The target is an ABM domain-containing protein from Thermotogae, possibly a single domain of the full protein. The site is largely helical, bordered by strands and loops, and mixes charged and hydrophobic side chains. The binder is a nanobody.

Target sequence: MYVAVMRYHFREESLERACRIWKEAVLERATGREGFIRAFIMTANGGKALAVGMWEDKRYADEFMKTGVFKELLSDFTDMMVANPEHEAYEMKFSSEKY

Starting nanobody: QVQLQESGGGLVQAGGSLRLSCAASGNISNIISRGWYRQAPGKERELVASITSRDVTIYADSVKGRFTISRDNAKNTVYLQMNSLKPEDTAVYYCAAKELVGLSPRTGHFDPYIYWGQGTQVTVSS

All structures and outcomes here are computed predictions, and none comes from experiment. Residues are numbered sequentially along each chain, not by an antibody scheme. Each round changes the parent sequence, meaning the best nanobody so far.

Round 1: What does V56K/I58R in CDR2 do?

Result: A large predicted loss. In the parent sequence, Val56 rests against target Asp76 and Ile58 against target Met80. The variant cannot be placed reliably, so its contacts are unknown. Long, charged side chains may fit poorly where compact hydrophobic ones sit.

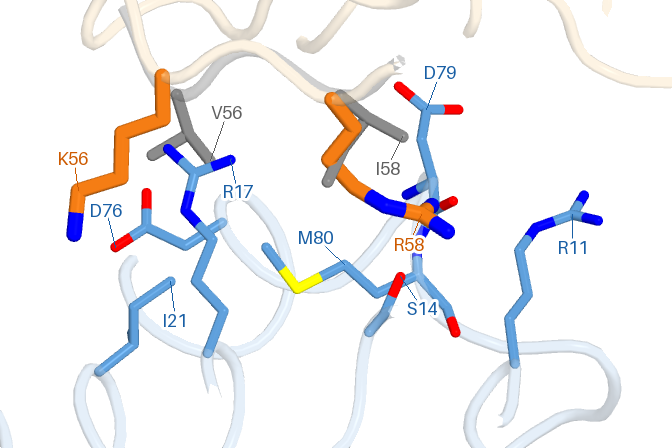
V56K/I58R is laid onto the parent's pose near target Arg17, Asp76, Asp79 and Met80, with old side chains gray, new ones orange and target residues blue. Dashes in these pictures mark polar contacts in a single prediction; a bond that most other predictions lack is treated as absent in the text.

Round 2: How does R54S/L103S fare?

Result: It is predicted to be tolerated, without a gain, so the parent sequence stays. In CDR2, Arg54 forms salt bridges with target Glu72 and Asp76, whereas serine hydrogen-bonds to Asp76. In CDR3, Ser103 gives up leucine's packing against target Phe70 and Lys71. The hydrogen bond, plus new contact between binder Val56 and target Ile21, may compensate.

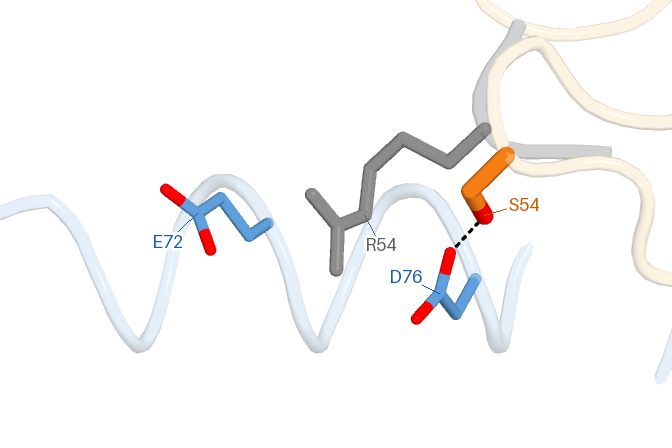
R54S is shown with target Glu72 and Asp76.

Round 3: What about V56K alone?

Result: Predicted affinity falls steeply, again with no dependable pose. Lysine is enough to do the damage, even though acidic target Asp76 is close by. The likely problem is crowding or partly burying a charge in valine's space. The separate effect of I58R remains unknown.

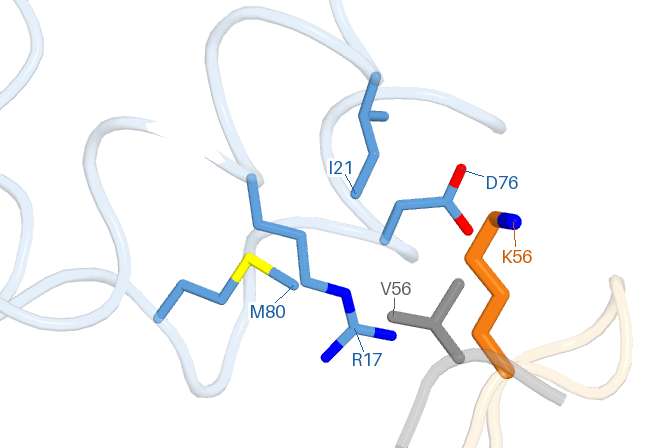
V56K is shown among target Arg17, Ile21, Asp76 and Met80.

Round 4: What follows from R54L/L103N?

Result: The predicted effect is strongly negative, and the binding geometry becomes uncertain. Leucine cannot form arginine's salt bridges to target Glu72 and Asp76, while asparagine brings a polar group toward target Phe70. Since serines are tolerated at both positions, the particular replacements probably matter more than the lost contacts, though neither can be singled out.

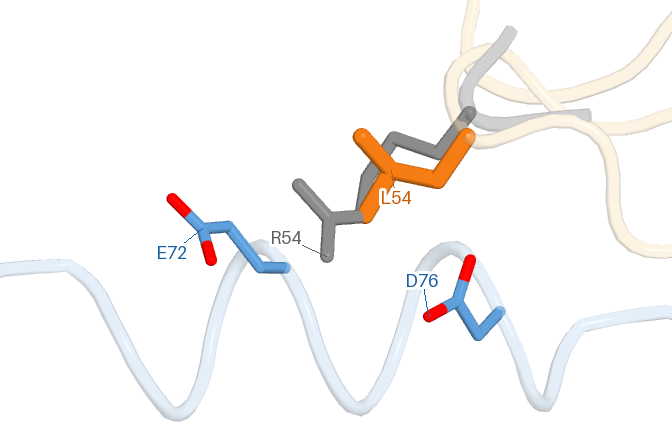
R54L appears beside target Glu72 and Asp76.

Round 5: What happens with G108L in CDR3?

Result: Predicted affinity holds about level, and the change is not kept. Glycine only grazes target Phe70, Pro85 and His87, while leucine packs against target Met6, Met65 and His87. The contacts do not explain why this extra packing brings no benefit.

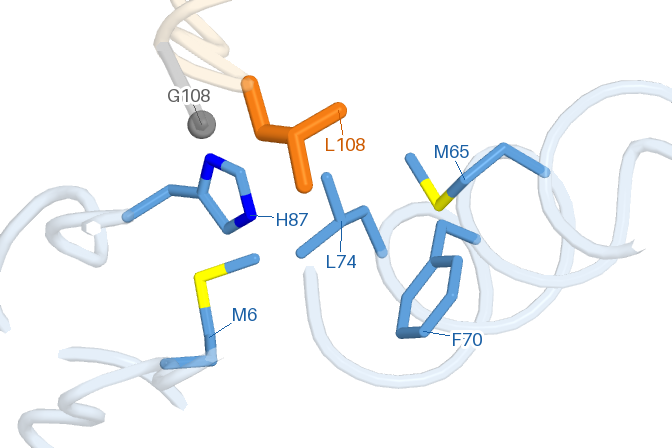
G108L is shown with target Met6, Met65, Phe70, Leu74 and His87.

Round 6: Does P105D in CDR3 make a difference?

Result: The predicted effect is neutral, leaving the parent sequence as it is. Proline lies against target Phe70, whereas aspartate only brushes Phe70 and Met65. Proline's packing therefore seems dispensable here.

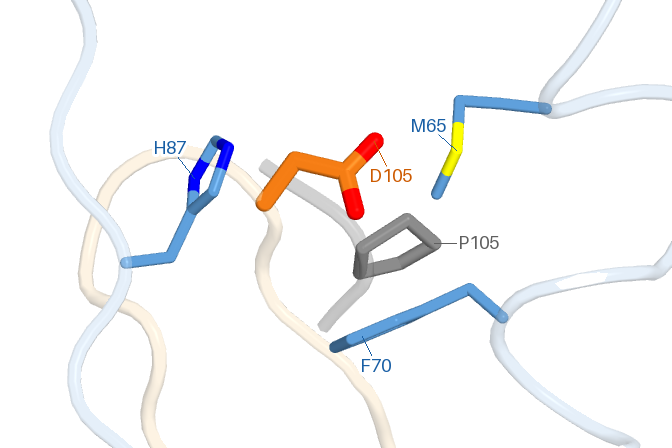
P105D is shown near target Met65, Phe70 and His87.

Round 7: How does I58V/L103F compare?

Result: A predicted gain, and this becomes the parent sequence. Val58 keeps isoleucine's contact with target Met80 and adds Asp79. Phe103 keeps leucine's contacts with target Phe70 and Lys71 and also reaches Leu74. The broad ring plausibly covers this hydrophobic patch better, but the credit cannot be divided between the changes.

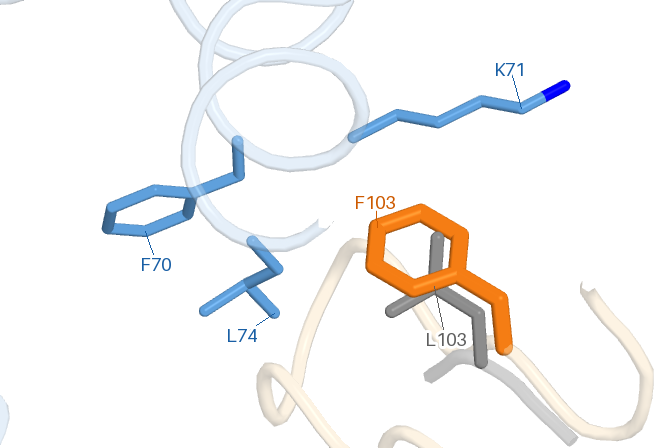
L103F appears with target Phe70, Lys71 and Leu74.

Round 8: What comes of F103Y?

Result: Tyrosine is predicted to be tolerated but no better, so Phe103 stays. The ring meets the same target residues and tyrosine adds a hydrogen bond to the backbone of target Lys71. Meanwhile binder Phe110 loses contact with target Met81, which may cancel any benefit.

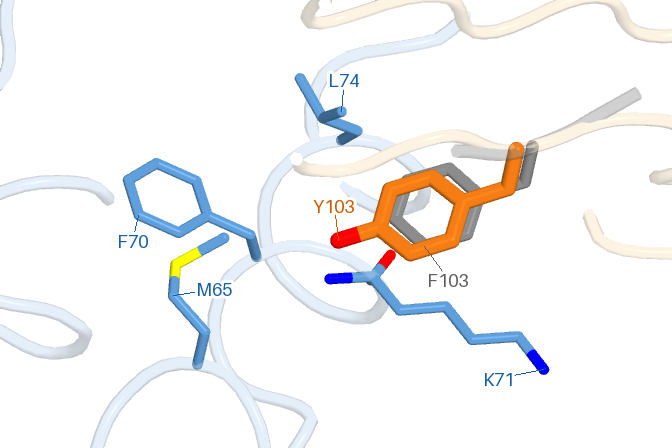
F103Y is shown with target Met65, Phe70, Lys71 and Leu74.

Round 9: What does G108L do alongside Val58 and Phe103?

Result: Predicted affinity rises, and Leu108 joins the parent sequence. Where glycine skims target Leu74 and Pro85, leucine nestles among target Met6, Met65, Phe70 and His87, a largely nonpolar group.

Binder Leu47, Lys98 and Phe110 gain packing with target Arg11, Thr78 and Ser75, respectively. Binder Phe103 parts from target Phe70, and binder Arg106 loses its backbone hydrogen bond to target His87. The contrast with round 5 suggests that I58V/L103F lets leucine seat more favorably.

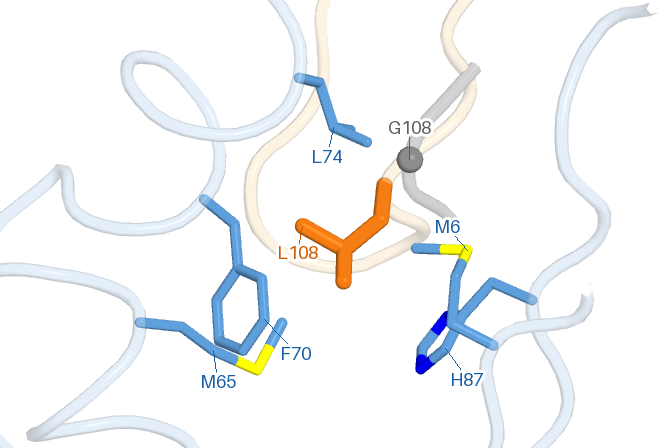
G108L appears among target Met6, Met65, Phe70, Leu74 and His87.

Round 10: What is the effect of K98R in CDR3?

Result: It is predicted to be severely damaging. Arginine retains the salt bridge to target Asp79 and a hydrogen bond to target Thr78, but lacks lysine's bond to the Thr78 backbone. Binder Phe110 also loses target Ser75 and Thr78, and binder Leu47 loses target Arg11. The charge is unchanged, so the bulkier tip probably disturbs a close fit.

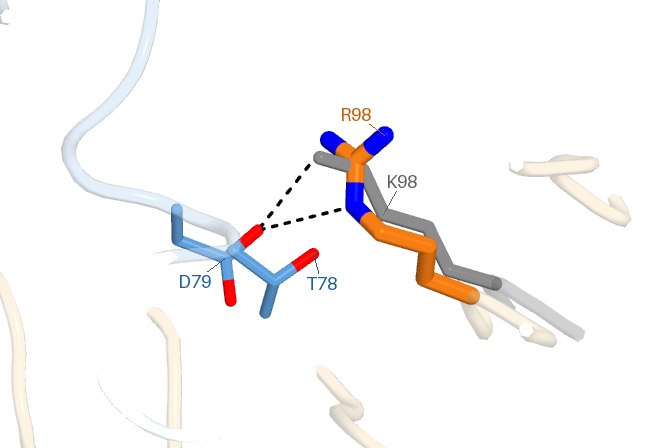
K98R is shown with target Thr78 and Asp79.

Round 11: And T57D/K98R together?

Result: A large predicted loss. In CDR2, Thr57 makes a backbone hydrogen bond to target Arg17, while aspartate finds no stable partner. Arg98 again misses the backbone of target Thr78, and packing with target Arg11, Ser75 and Asn84 is lost elsewhere. K98R could account for the outcome by itself, so the role of T57D is unclear.

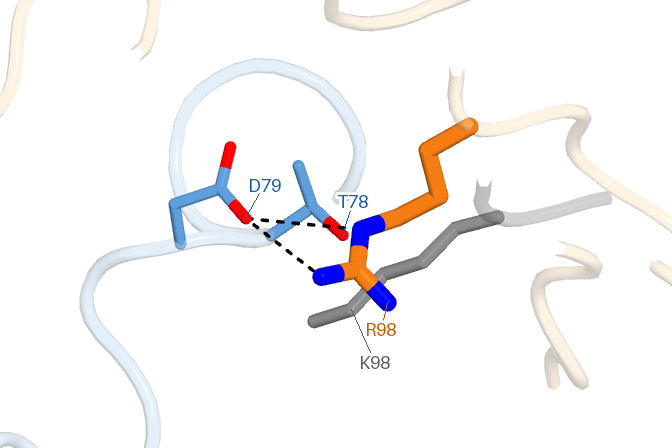
The K98R change of this pair appears beside target Thr78 and Asp79.

Round 12: How does the design respond to D111G in CDR3?

Result: Predicted affinity falls. Asp111 packs against and hydrogen-bonds to target Asn84, and glycine has no side chain to do either. Packing with target Arg11, Ser75 and Thr78 also disappears, suggesting that aspartate helps steady the wider interface.

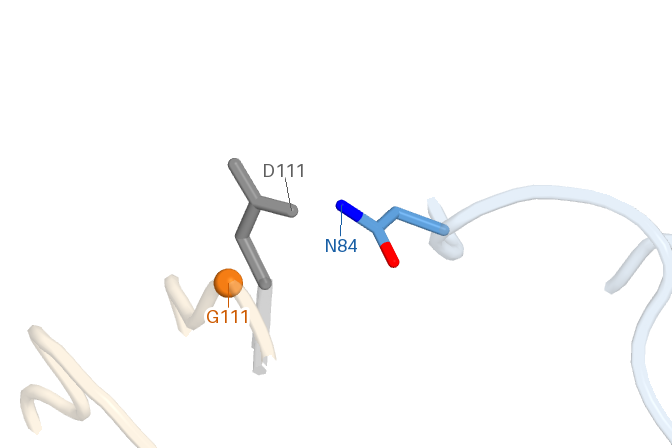
D111G is shown next to target Asn84.

Round 13: What does F103L/L108I bring?

Result: The predicted effect is negative. Leu103 still meets target Lys71 and Leu74, and Ile108 keeps target Met6, Met65 and His87 but misses Phe70. Packing with target Arg11, Ser75 and Asn84 is lost as well. Both replacements are hydrophobic, so size or branching probably matters, at either position or both.

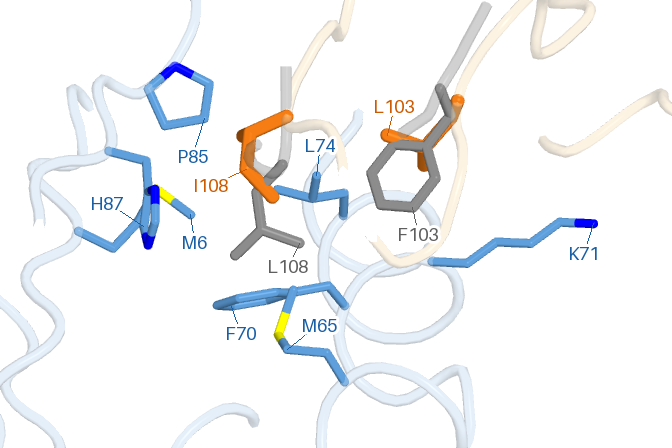
F103L/L108I is shown with target Met6, Met65, Phe70, Lys71, Leu74 and His87.

Round 14: What does P105D do with Val58, Phe103 and Leu108 in place?

Result: It is predicted to be advantageous and enters the parent sequence. Pro105 here makes only glancing contact with target Met65, whereas aspartate packs against it, and binder Phe103 regains target Phe70. Unlike in round 6, proline has no packing with Phe70 to surrender, and replacing its rigid ring may let the loop settle.

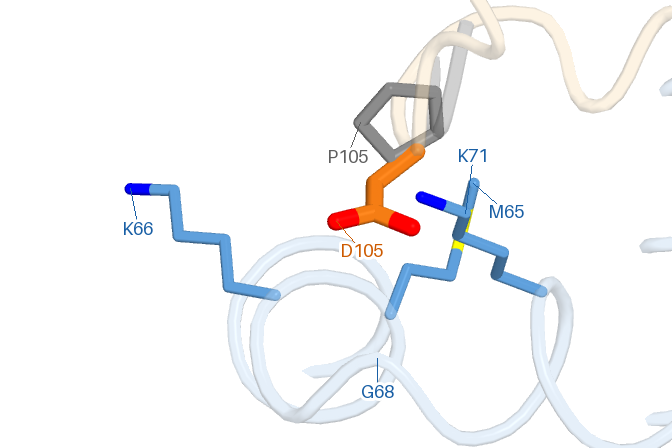
P105D appears near target Met65, Lys66, Gly68 and Lys71.

Round 15: How does R54K/D105T turn out?

Result: A predicted loss. Lys54 keeps the salt bridge to target Asp76, loses Glu72 and lies near the like charge of target Arg29. Thr105 scarcely reaches target Met65. Binder Phe103 and Phe110 lose target Phe70 and Pro85, respectively, and binder Asp61 comes close to target Glu13. Repulsion and looser packing may both contribute, and neither change is isolated.

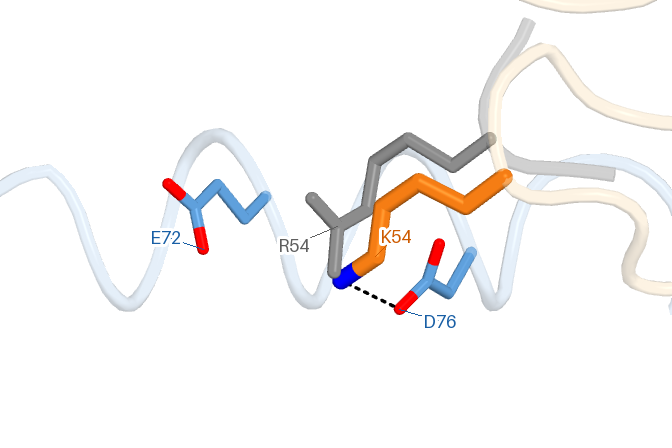
R54K is shown with target Glu72 and Asp76.

Round 16: Does R106Q in CDR3 alter anything?

Result: Predicted affinity is essentially unchanged, and Arg106 stays. Arginine only brushes target Met65, and glutamine is similarly loose against Met65 and His87. This side chain appears to contribute little.

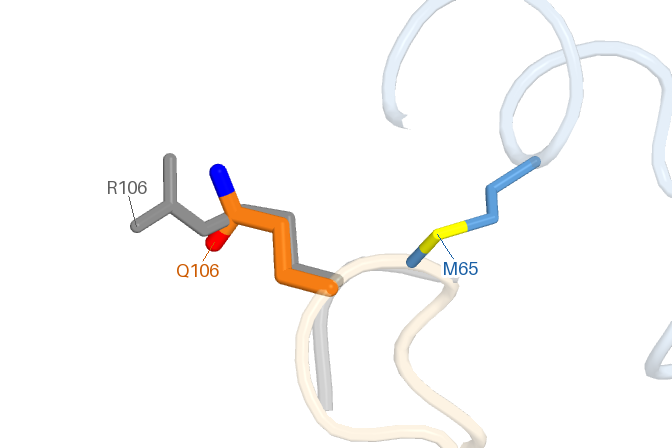
R106Q appears beside target Met65.

Round 17: What happens with D105E?

Result: The predicted effect is neutral, so Asp105 remains. Glutamate lies against target Met65 just as aspartate does, suggesting room for either length of acidic side chain.

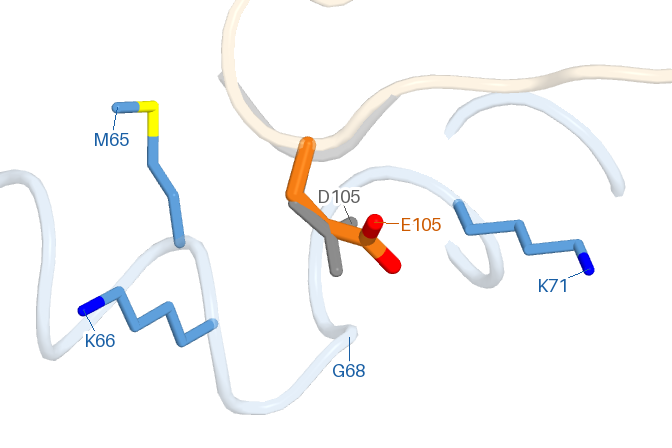
D105E is shown near target Met65, Lys66, Gly68 and Lys71.

The best design carries I58V/L103F/P105D/G108L. It shows a large predicted gain over the start and has a confidently modelled interface.

Final nanobody: QVQLQESGGGLVQAGGSLRLSCAASGNISNIISRGWYRQAPGKERELVASITSRDVTVYADSVKGRFTISRDNAKNTVYLQMNSLKPEDTAVYYCAAKELVGFSDRTLHFDPYIYWGQGTQVTVSS

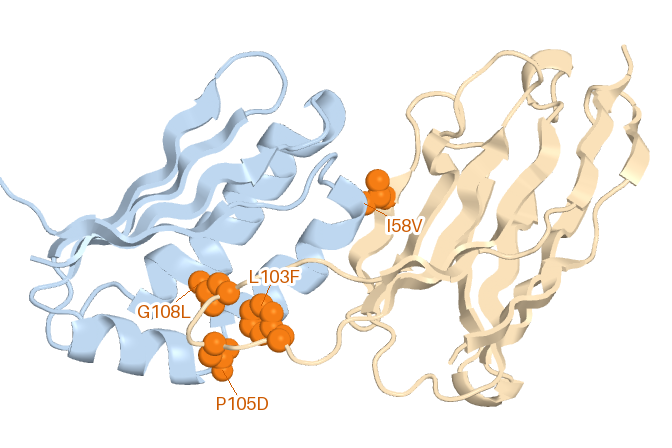
The final complex is shown with the target pale blue, the binder pale orange and the side chains changed by I58V/L103F/P105D/G108L as orange spheres.

What does this target want from a binder?

Along the target's acidic helix, the predictions favor closely fitted polar partners. Binder Lys98 engages target Thr78 and Asp79, with binder Ser33 and Ser50 also hydrogen-bonding to Asp79. Binder Arg54 pairs with target Glu72 and Asp76, although serine is tolerated in the pair tested. Beside these, compact hydrophobic side chains are favored at binder positions 56 and 58.

Over the target's nonpolar surface around Met6, Met65, Phe70 and Leu74, the predictions favor a CDR3 with an aromatic ring at 103 and leucine at 108, alongside the unchanged Phe110. They also favor an acidic residue at binder position 105 and Asp111 facing target Asn84. Context matters, since Leu108 and Asp105 bring predicted gains only once other changes are present.

The predictions argue against lysine at binder position 56, arginine at 98 and glycine at 111, and against the pairs R54L/L103N, F103L/L108I and R54K/D105T. Preserving charge or hydrophobicity is not always enough to preserve predicted affinity, because side-chain shape appears to count too.